Designing an antibody against archaeal translation initiation factor 5A

A lone glutamate supplies the only acidic side chain in a mostly β-strand patch of archaeal translation initiation factor 5A. This protein is our target, and the binder is an antibody Fv.

Target sequence: MGWQEAEVRELKVGRYMMVDETPCKIMEINLSKPGKHGEAKARIVAIGIFDNQKKSVVFPVKHKVKVPIIEKKNAQVLSVANNEAQLMDSETYETFVLPLEPDQIDKVKPGTEVSYWEAMGTRRIMLQN

Starting design: VH: QVQLVQSGAEVKKPGASVKVSCKASGYTFTDYLMHWVRQAPGQGLEWIGKIRPSSGSTHFNQKFEDRATLTVDRSTSTVYMELSSLRSEDTAVYYCAKPYGLAFAYWGQGTTVTVSS VL: DIQMTQSPSSLSASVGDRVTITCRTSGNIRGFVAWYQQKPGKAPKLLIYNANNLFDAVPSRFSGSGSGTDYTLTISSLQPEDFATYYCQHGIRSPPTFGGGTKVEIK

Folding the sequences together gives this model.
């Protein structure tokens, strides 16, 4: 299982949650309490870590959500063609292909080692500054 | 433009240690693993291990794991290879190498290590 | 470990000859073979990577082919400066290993 369960009250900005089956980074959490006796609610703004899509949801603080397990790995670049990189994981030697974003094309060359993130069967190259 | 410059030749007695340096220039040092390969006289090439300069993480050929150490000085873009408990069969030319894919595109000039009584 | 078996171990040829060197591997290396030239007292020089890709500034008389466990380096018209020892290599698994070398001598 590539996720763990947590209550919304346990979430923090900069951490992760699943929104619509998509792993997202939490950007904002705004708490509100309707009336003196109502259950507190959290408005959460999150951005998909693989698609950069903004999501906004509201849940009661006791509501349970999925928190994805995110693995941060390294890979060696074997070749580059057609704005895609052929990669080999530095530890497992598994090979796979990922697309290059426009800002990655000049930095991802054969022989470089790059970071990539993996969650829920999806991978993305994450270059460090 | 890529340049790997190694330290000079060494003569050692059995049981001693040797430390060889490899200074890199002409590329982003922390973007590439650094490999070490040796060649005994009249023999083929033998991979020793590799180091990730960004973290100092290492991986070795099992043959050398108990005697080899790789370290890095990021401020000088230099990798060090140390081999301990030297034997006569460790007499070889030692190379650092920068990868290109799974190949080794750029090599240092080599450092001759001679182990003799 | 994946073993790399080169043949022949040595050969003699004349300038202008076509030279073929083979590398057989003990496991499938999926085309991730490199070829090197080494002259006495010098570090190896990369010629071919990923079976058939010519490295930068390498003369076009060098070519590579093969797949699976069988790979070939070809020099289409041997030149005097091609007198050297040639090595194949893989890096697809730890440890990377090299072939035993092929010494090419000019007659």

HC and LC denote the antibody's heavy and light chains, each numbered sequentially. All structures and outcomes here come from computation, and none has been measured.

At the start, that glutamate, target Glu113, forms a salt bridge with HC Arg52 and a backbone-to-backbone hydrogen bond with HC Asp31. HC Leu102 lies against target Leu78 and Met88, while LC Arg30 hydrogen-bonds to target Thr95. Each mutant is built on the running best and compared with it.

Mutant 1. HC Tyr32Leu + LC Ser94Thr replaces a CDR-H1 ring resting on target Gly111 and Thr112, and a CDR-L3 serine grazing target Tyr93. Computed binding goes down, so the starting design stays. No reliable pose emerges. Leucine may cover this stretch less well than a flat ring, although either replacement could be responsible.

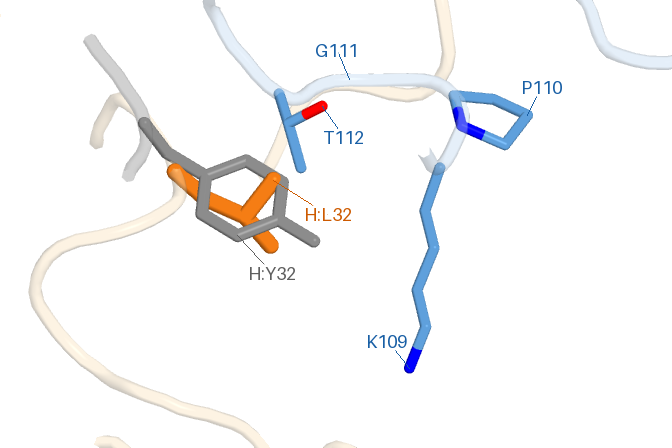
HC Tyr32Leu near target Gly111 and Thr112, with the old side chain gray, the new one orange and target residues blue. These views use one predicted model apiece and draw its polar contacts as dashes; only those that persist from model to model count as bonds in the text.

Mutant 2. HC Thr58Ala + LC Arg93Gly changes a CDR-H2 threonine with no lasting target contact and a CDR-L3 arginine that brushes target Tyr93. Computed binding goes up, making this the running best. Both positions touch the target as little as before, but neighboring LC Ile92 now rests on target Met88. Glycine may let the loop settle differently, though its effect is not isolated.

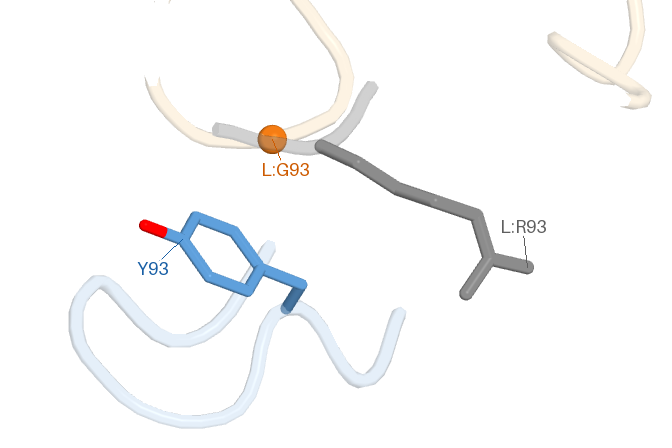
LC Arg93Gly beside target Tyr93.

Mutant 3. HC Arg52His + LC Ser94Ile alters the CDR-H2 arginine paired with target Glu113 and the serine now lying against target Tyr93. Computed binding drops sharply. The model cannot place the antibody with confidence. Histidine, shorter and mostly neutral, probably loses the salt bridge, and isoleucine may add crowding.

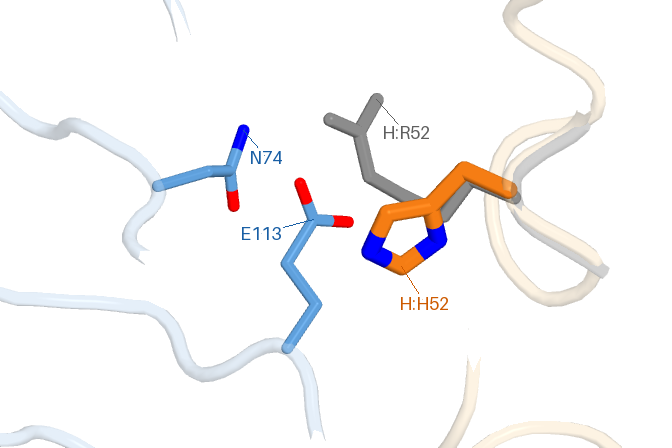
HC Arg52His overlaid on the earlier pose, near target Asn74 and Glu113.

Mutant 4. HC Leu33Val shortens a CDR-H1 side chain that sits against target Gln76 and Glu113. This alone sends computed binding far down. No dependable pose results, but valine, though also hydrophobic, plausibly lacks the reach and shape to cover these side chains.

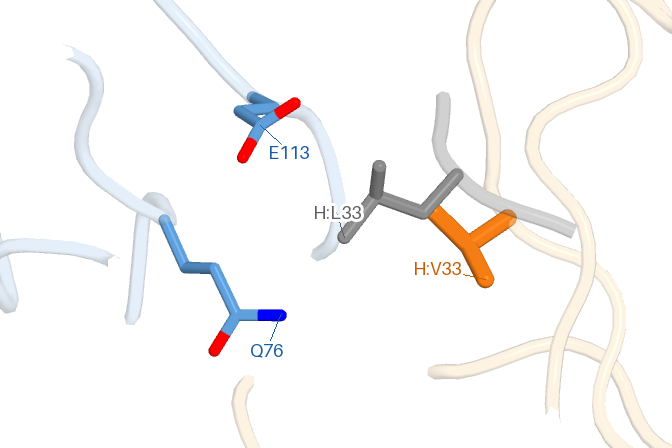
HC Leu33Val with target Gln76 and Glu113.

Mutant 5. HC Tyr32Leu + LC Gly93Arg removes the ring over target Gly111 and Thr112 and restores arginine where glycine skims target Tyr93. The result is a steep fall in computed binding. The pose is uncertain, but lost ring packing and a less flexible CDR-L3 could both contribute.

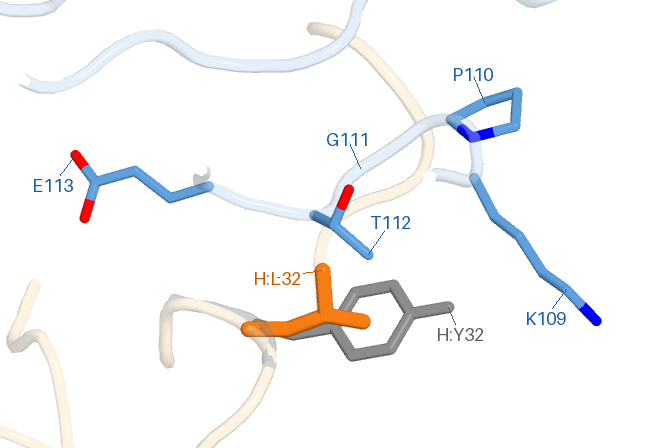
HC Tyr32Leu overlaid on the earlier pose, along target Lys109 to Glu113.

Mutant 6. HC Gly101Arg + LC Gly91Ser gives side chains to two glycines. The first, in CDR-H3, lightly touches target Val77, Leu78, Pro110 and Gly111, and the second, in CDR-L3, grazes target Met88. Computed binding goes far down. New contacts cannot be trusted, but a long, charged arginine seems ill suited to this close, largely nonpolar space.

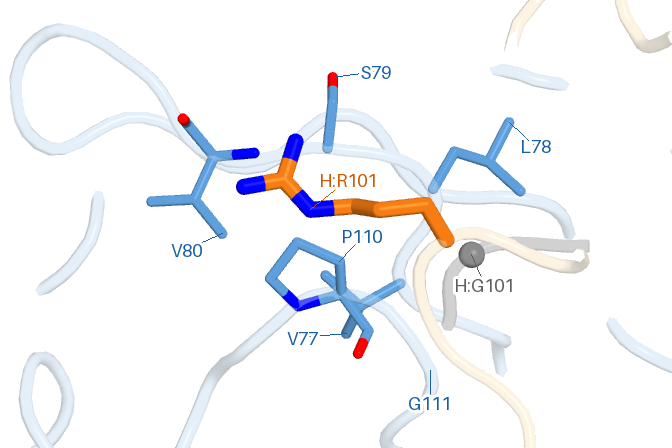
HC Gly101Arg overlaid on the earlier pose, among target Val77, Leu78, Pro110 and Gly111.

Mutant 7. HC Gly101Lys + LC Asn50Tyr changes the same CDR-H3 glycine and a CDR-L2 asparagine that just reaches target Leu78. Computed binding falls a long way. No convincing pose is found. Lysine presumably shares arginine's problems of size and charge, though the bulky tyrosine may also interfere.

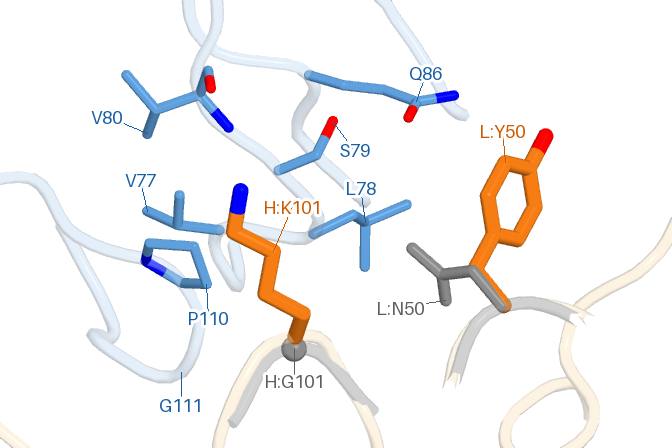
HC Gly101Lys + LC Asn50Tyr overlaid on the earlier pose, near target Leu78, Ser79 and Pro110.

Mutant 8. LC Phe32Leu + LC Ile92Ala trims a CDR-L1 ring lying on target Leu78 and a CDR-L3 side chain lying on target Met88. Computed binding rises, and both replacements join the running best. LC Leu32 only brushes target Leu78 and Met88, and LC Ala92 grazes target Tyr93. The gains appear elsewhere: HC Leu102 meets target Gln76, while LC Arg30 and LC Asn50 hydrogen-bond to the backbones of target Tyr93 and Leu78, respectively. Less bulk may allow these neighbors to seat more closely, so judge a replacement across the whole interface.

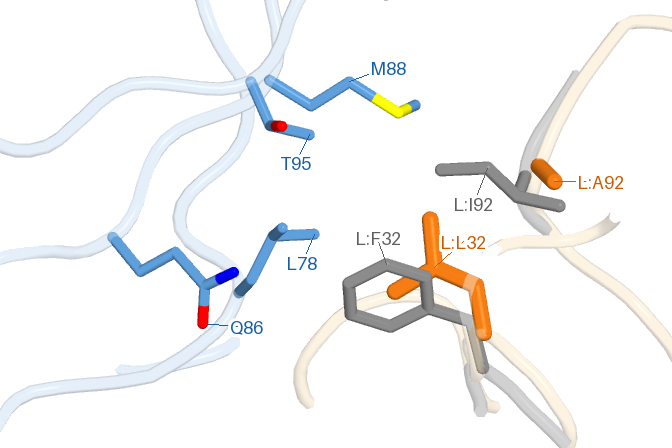
LC Phe32Leu + LC Ile92Ala with target Leu78, Gln86, Met88 and Thr95.

Mutant 9. HC Tyr100Val + HC Gly101Tyr takes away the CDR-H3 ring resting on target Pro110 and adds one at the glycine beside target Val77 and Leu78. There is a large drop in computed binding. The pose is unresolved. Aromatic rings pack well against proline, so the pair may both sacrifice a useful contact and overfill the adjacent space.

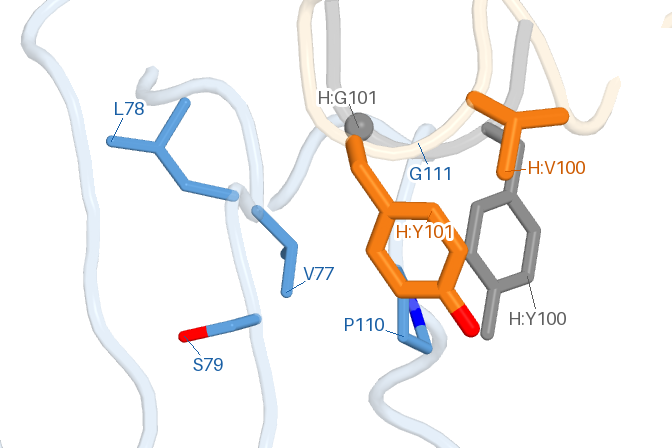
HC Tyr100Val + HC Gly101Tyr near target Val77, Leu78 and Pro110.

Mutant 10. HC Tyr32Leu + LC Gly93Arg returns on the updated running best, where the tyrosine still covers target Gly111 and Thr112 and the glycine skims target Tyr93. Computed binding again goes far down, without a reliable pose. The trimmed light chain apparently does not compensate for this pair.

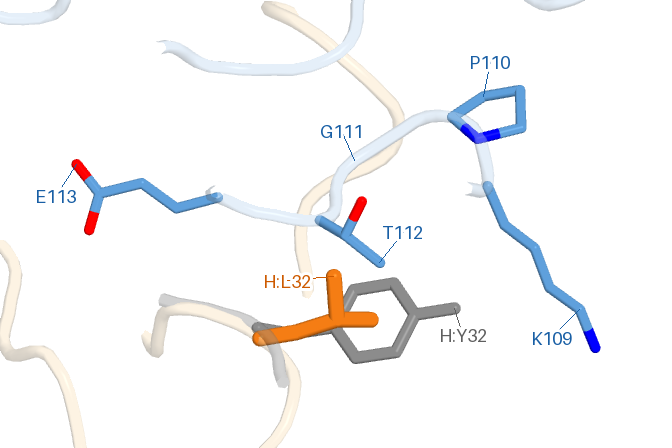
HC Tyr32Leu overlaid on the earlier pose, beside target Gly111 and Thr112.

Mutant 11. HC Gly101Leu changes only the glycine bordering target Val77, Leu78, Pro110 and Gly111. Computed binding plunges. The model offers no trustworthy contacts, but because leucine is uncharged, size alone seems enough to spoil the fit.

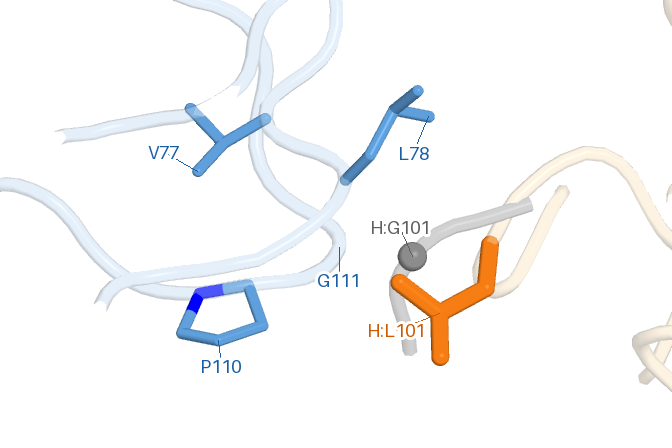
HC Gly101Leu among target Val77, Leu78, Pro110 and Gly111.

Mutant 12. HC Gly101Ala adds a methyl group at that glycine, amid the same light contacts. Computed binding goes up, and the running best takes on the alanine. It nestles against target Leu78, and HC Tyr32 gains a hydrogen bond to target Thr112. The likely picture is a small hollow that accepts a methyl but has no room for leucine, lysine, arginine or tyrosine.

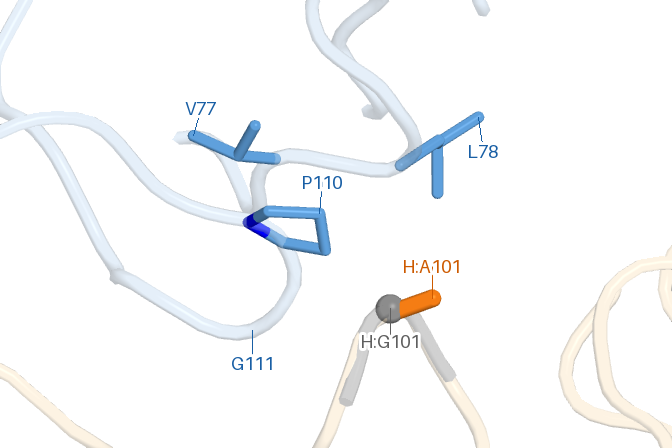
HC Gly101Ala among target Val77, Leu78, Pro110 and Gly111.

Mutant 13. HC Leu33Tyr + HC Leu102Ile replaces one leucine against target Gln76 and Glu113 and another, in CDR-H3, against target Gln76, Leu78 and Met88. Computed binding falls steeply. HC Tyr33 contacts and hydrogen-bonds to target Glu113 but leaves target Gln76, and HC Ile102 merely grazes the leucine's former partners. HC Tyr32 also loses its hydrogen bond to target Thr112, and HC Arg52 its packing against target Asn74. A new hydrogen bond apparently cannot repay this wider loss of fit.

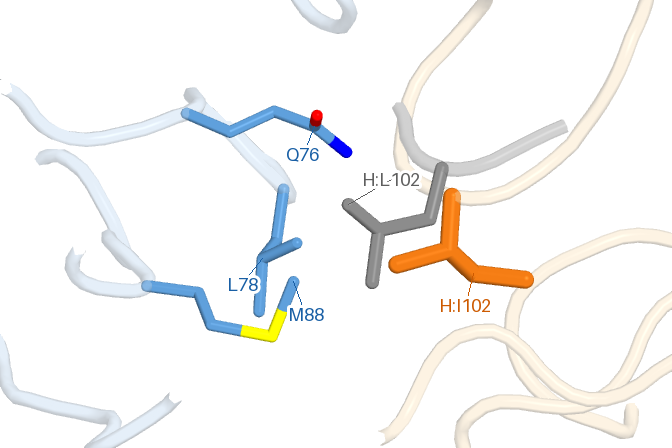
HC Leu102Ile with target Gln76, Leu78 and Met88.

Mutant 14. HC Arg52Lys + LC Asn50Tyr exchanges the arginine that touches target Asn74 and pairs with target Glu113, along with the asparagine bonded to the backbone of target Leu78. The pair takes computed binding far down and leaves the pose in doubt. Lysine keeps the charge, so arginine's reach and flat guanidinium group may matter, but losing the asparagine could equally explain the result.

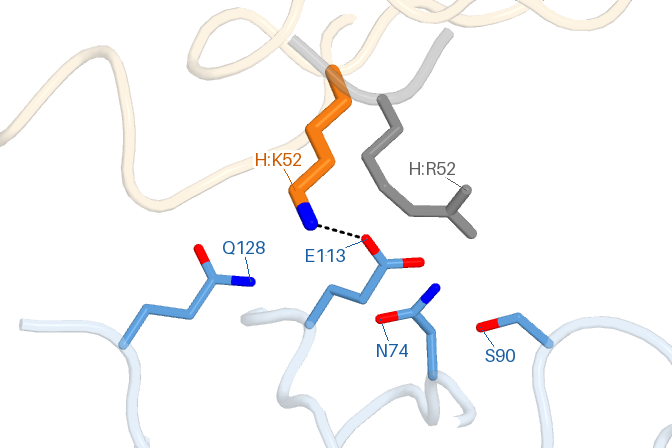
HC Arg52Lys near target Asn74, Ser90 and Glu113.

Mutant 15. HC Arg52Pro + HC Pro99Ile replaces that salt-bridging arginine and a CDR-H3 proline in slight contact with target Pro110 and Gly111. Computed binding goes down heavily. No pose is well supported. Proline cannot form the salt bridge, and adding or removing one may reshape either loop.

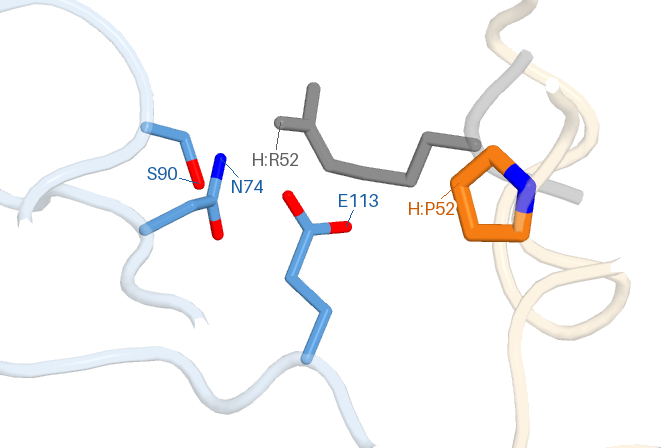
HC Arg52Pro near target Asn74, Ser90 and Glu113.

The overall best is mutant 12, which carries HC Thr58Ala + HC Gly101Ala + LC Phe32Leu + LC Ile92Ala + LC Arg93Gly. Its computed binding is far above that of the starting design, and its interface is predicted with moderate confidence.

Final design: VH: QVQLVQSGAEVKKPGASVKVSCKASGYTFTDYLMHWVRQAPGQGLEWIGKIRPSSGSAHFNQKFEDRATLTVDRSTSTVYMELSSLRSEDTAVYYCAKPYALAFAYWGQGTTVTVSS VL: DIQMTQSPSSLSASVGDRVTITCRTSGNIRGLVAWYQQKPGKAPKLLIYNANNLFDAVPSRFSGSGSGTDYTLTISSLQPEDFATYYCQHGAGSPPTFGGGTKVEIK

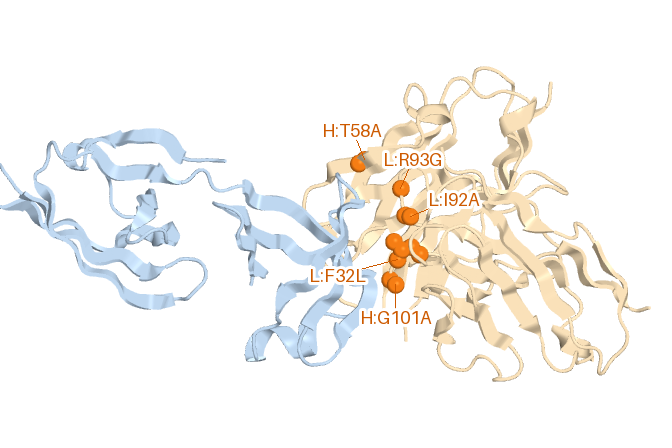
The final complex, with the target pale blue, the binder pale orange and side chains that differ from the start as orange spheres.

What does this target want? Around target Glu113, the predictions favor a backbone hydrogen bond from HC Asp31, a salt bridge from HC Arg52 and the reach of HC Leu33. Over target Pro110 to Thr112, they favor the aromatic rings of HC Tyr100 and HC Tyr32. Around target Leu78 and Met88, they favor closely fitted nonpolar groups, HC Ala101 and HC Leu102. Smaller residues at LC 32, 92 and 93 accompany hydrogen bonds from LC Arg30 and LC Asn50 to the target backbone.

The clearest predicted things to avoid are shortening HC Leu33 to valine and putting a bulky side chain at HC 101, since single replacements isolate both. Replacing HC Arg52, HC Leu102, LC Asn50 or either of those tyrosines also looks unfavorable, though that evidence comes only from paired replacements.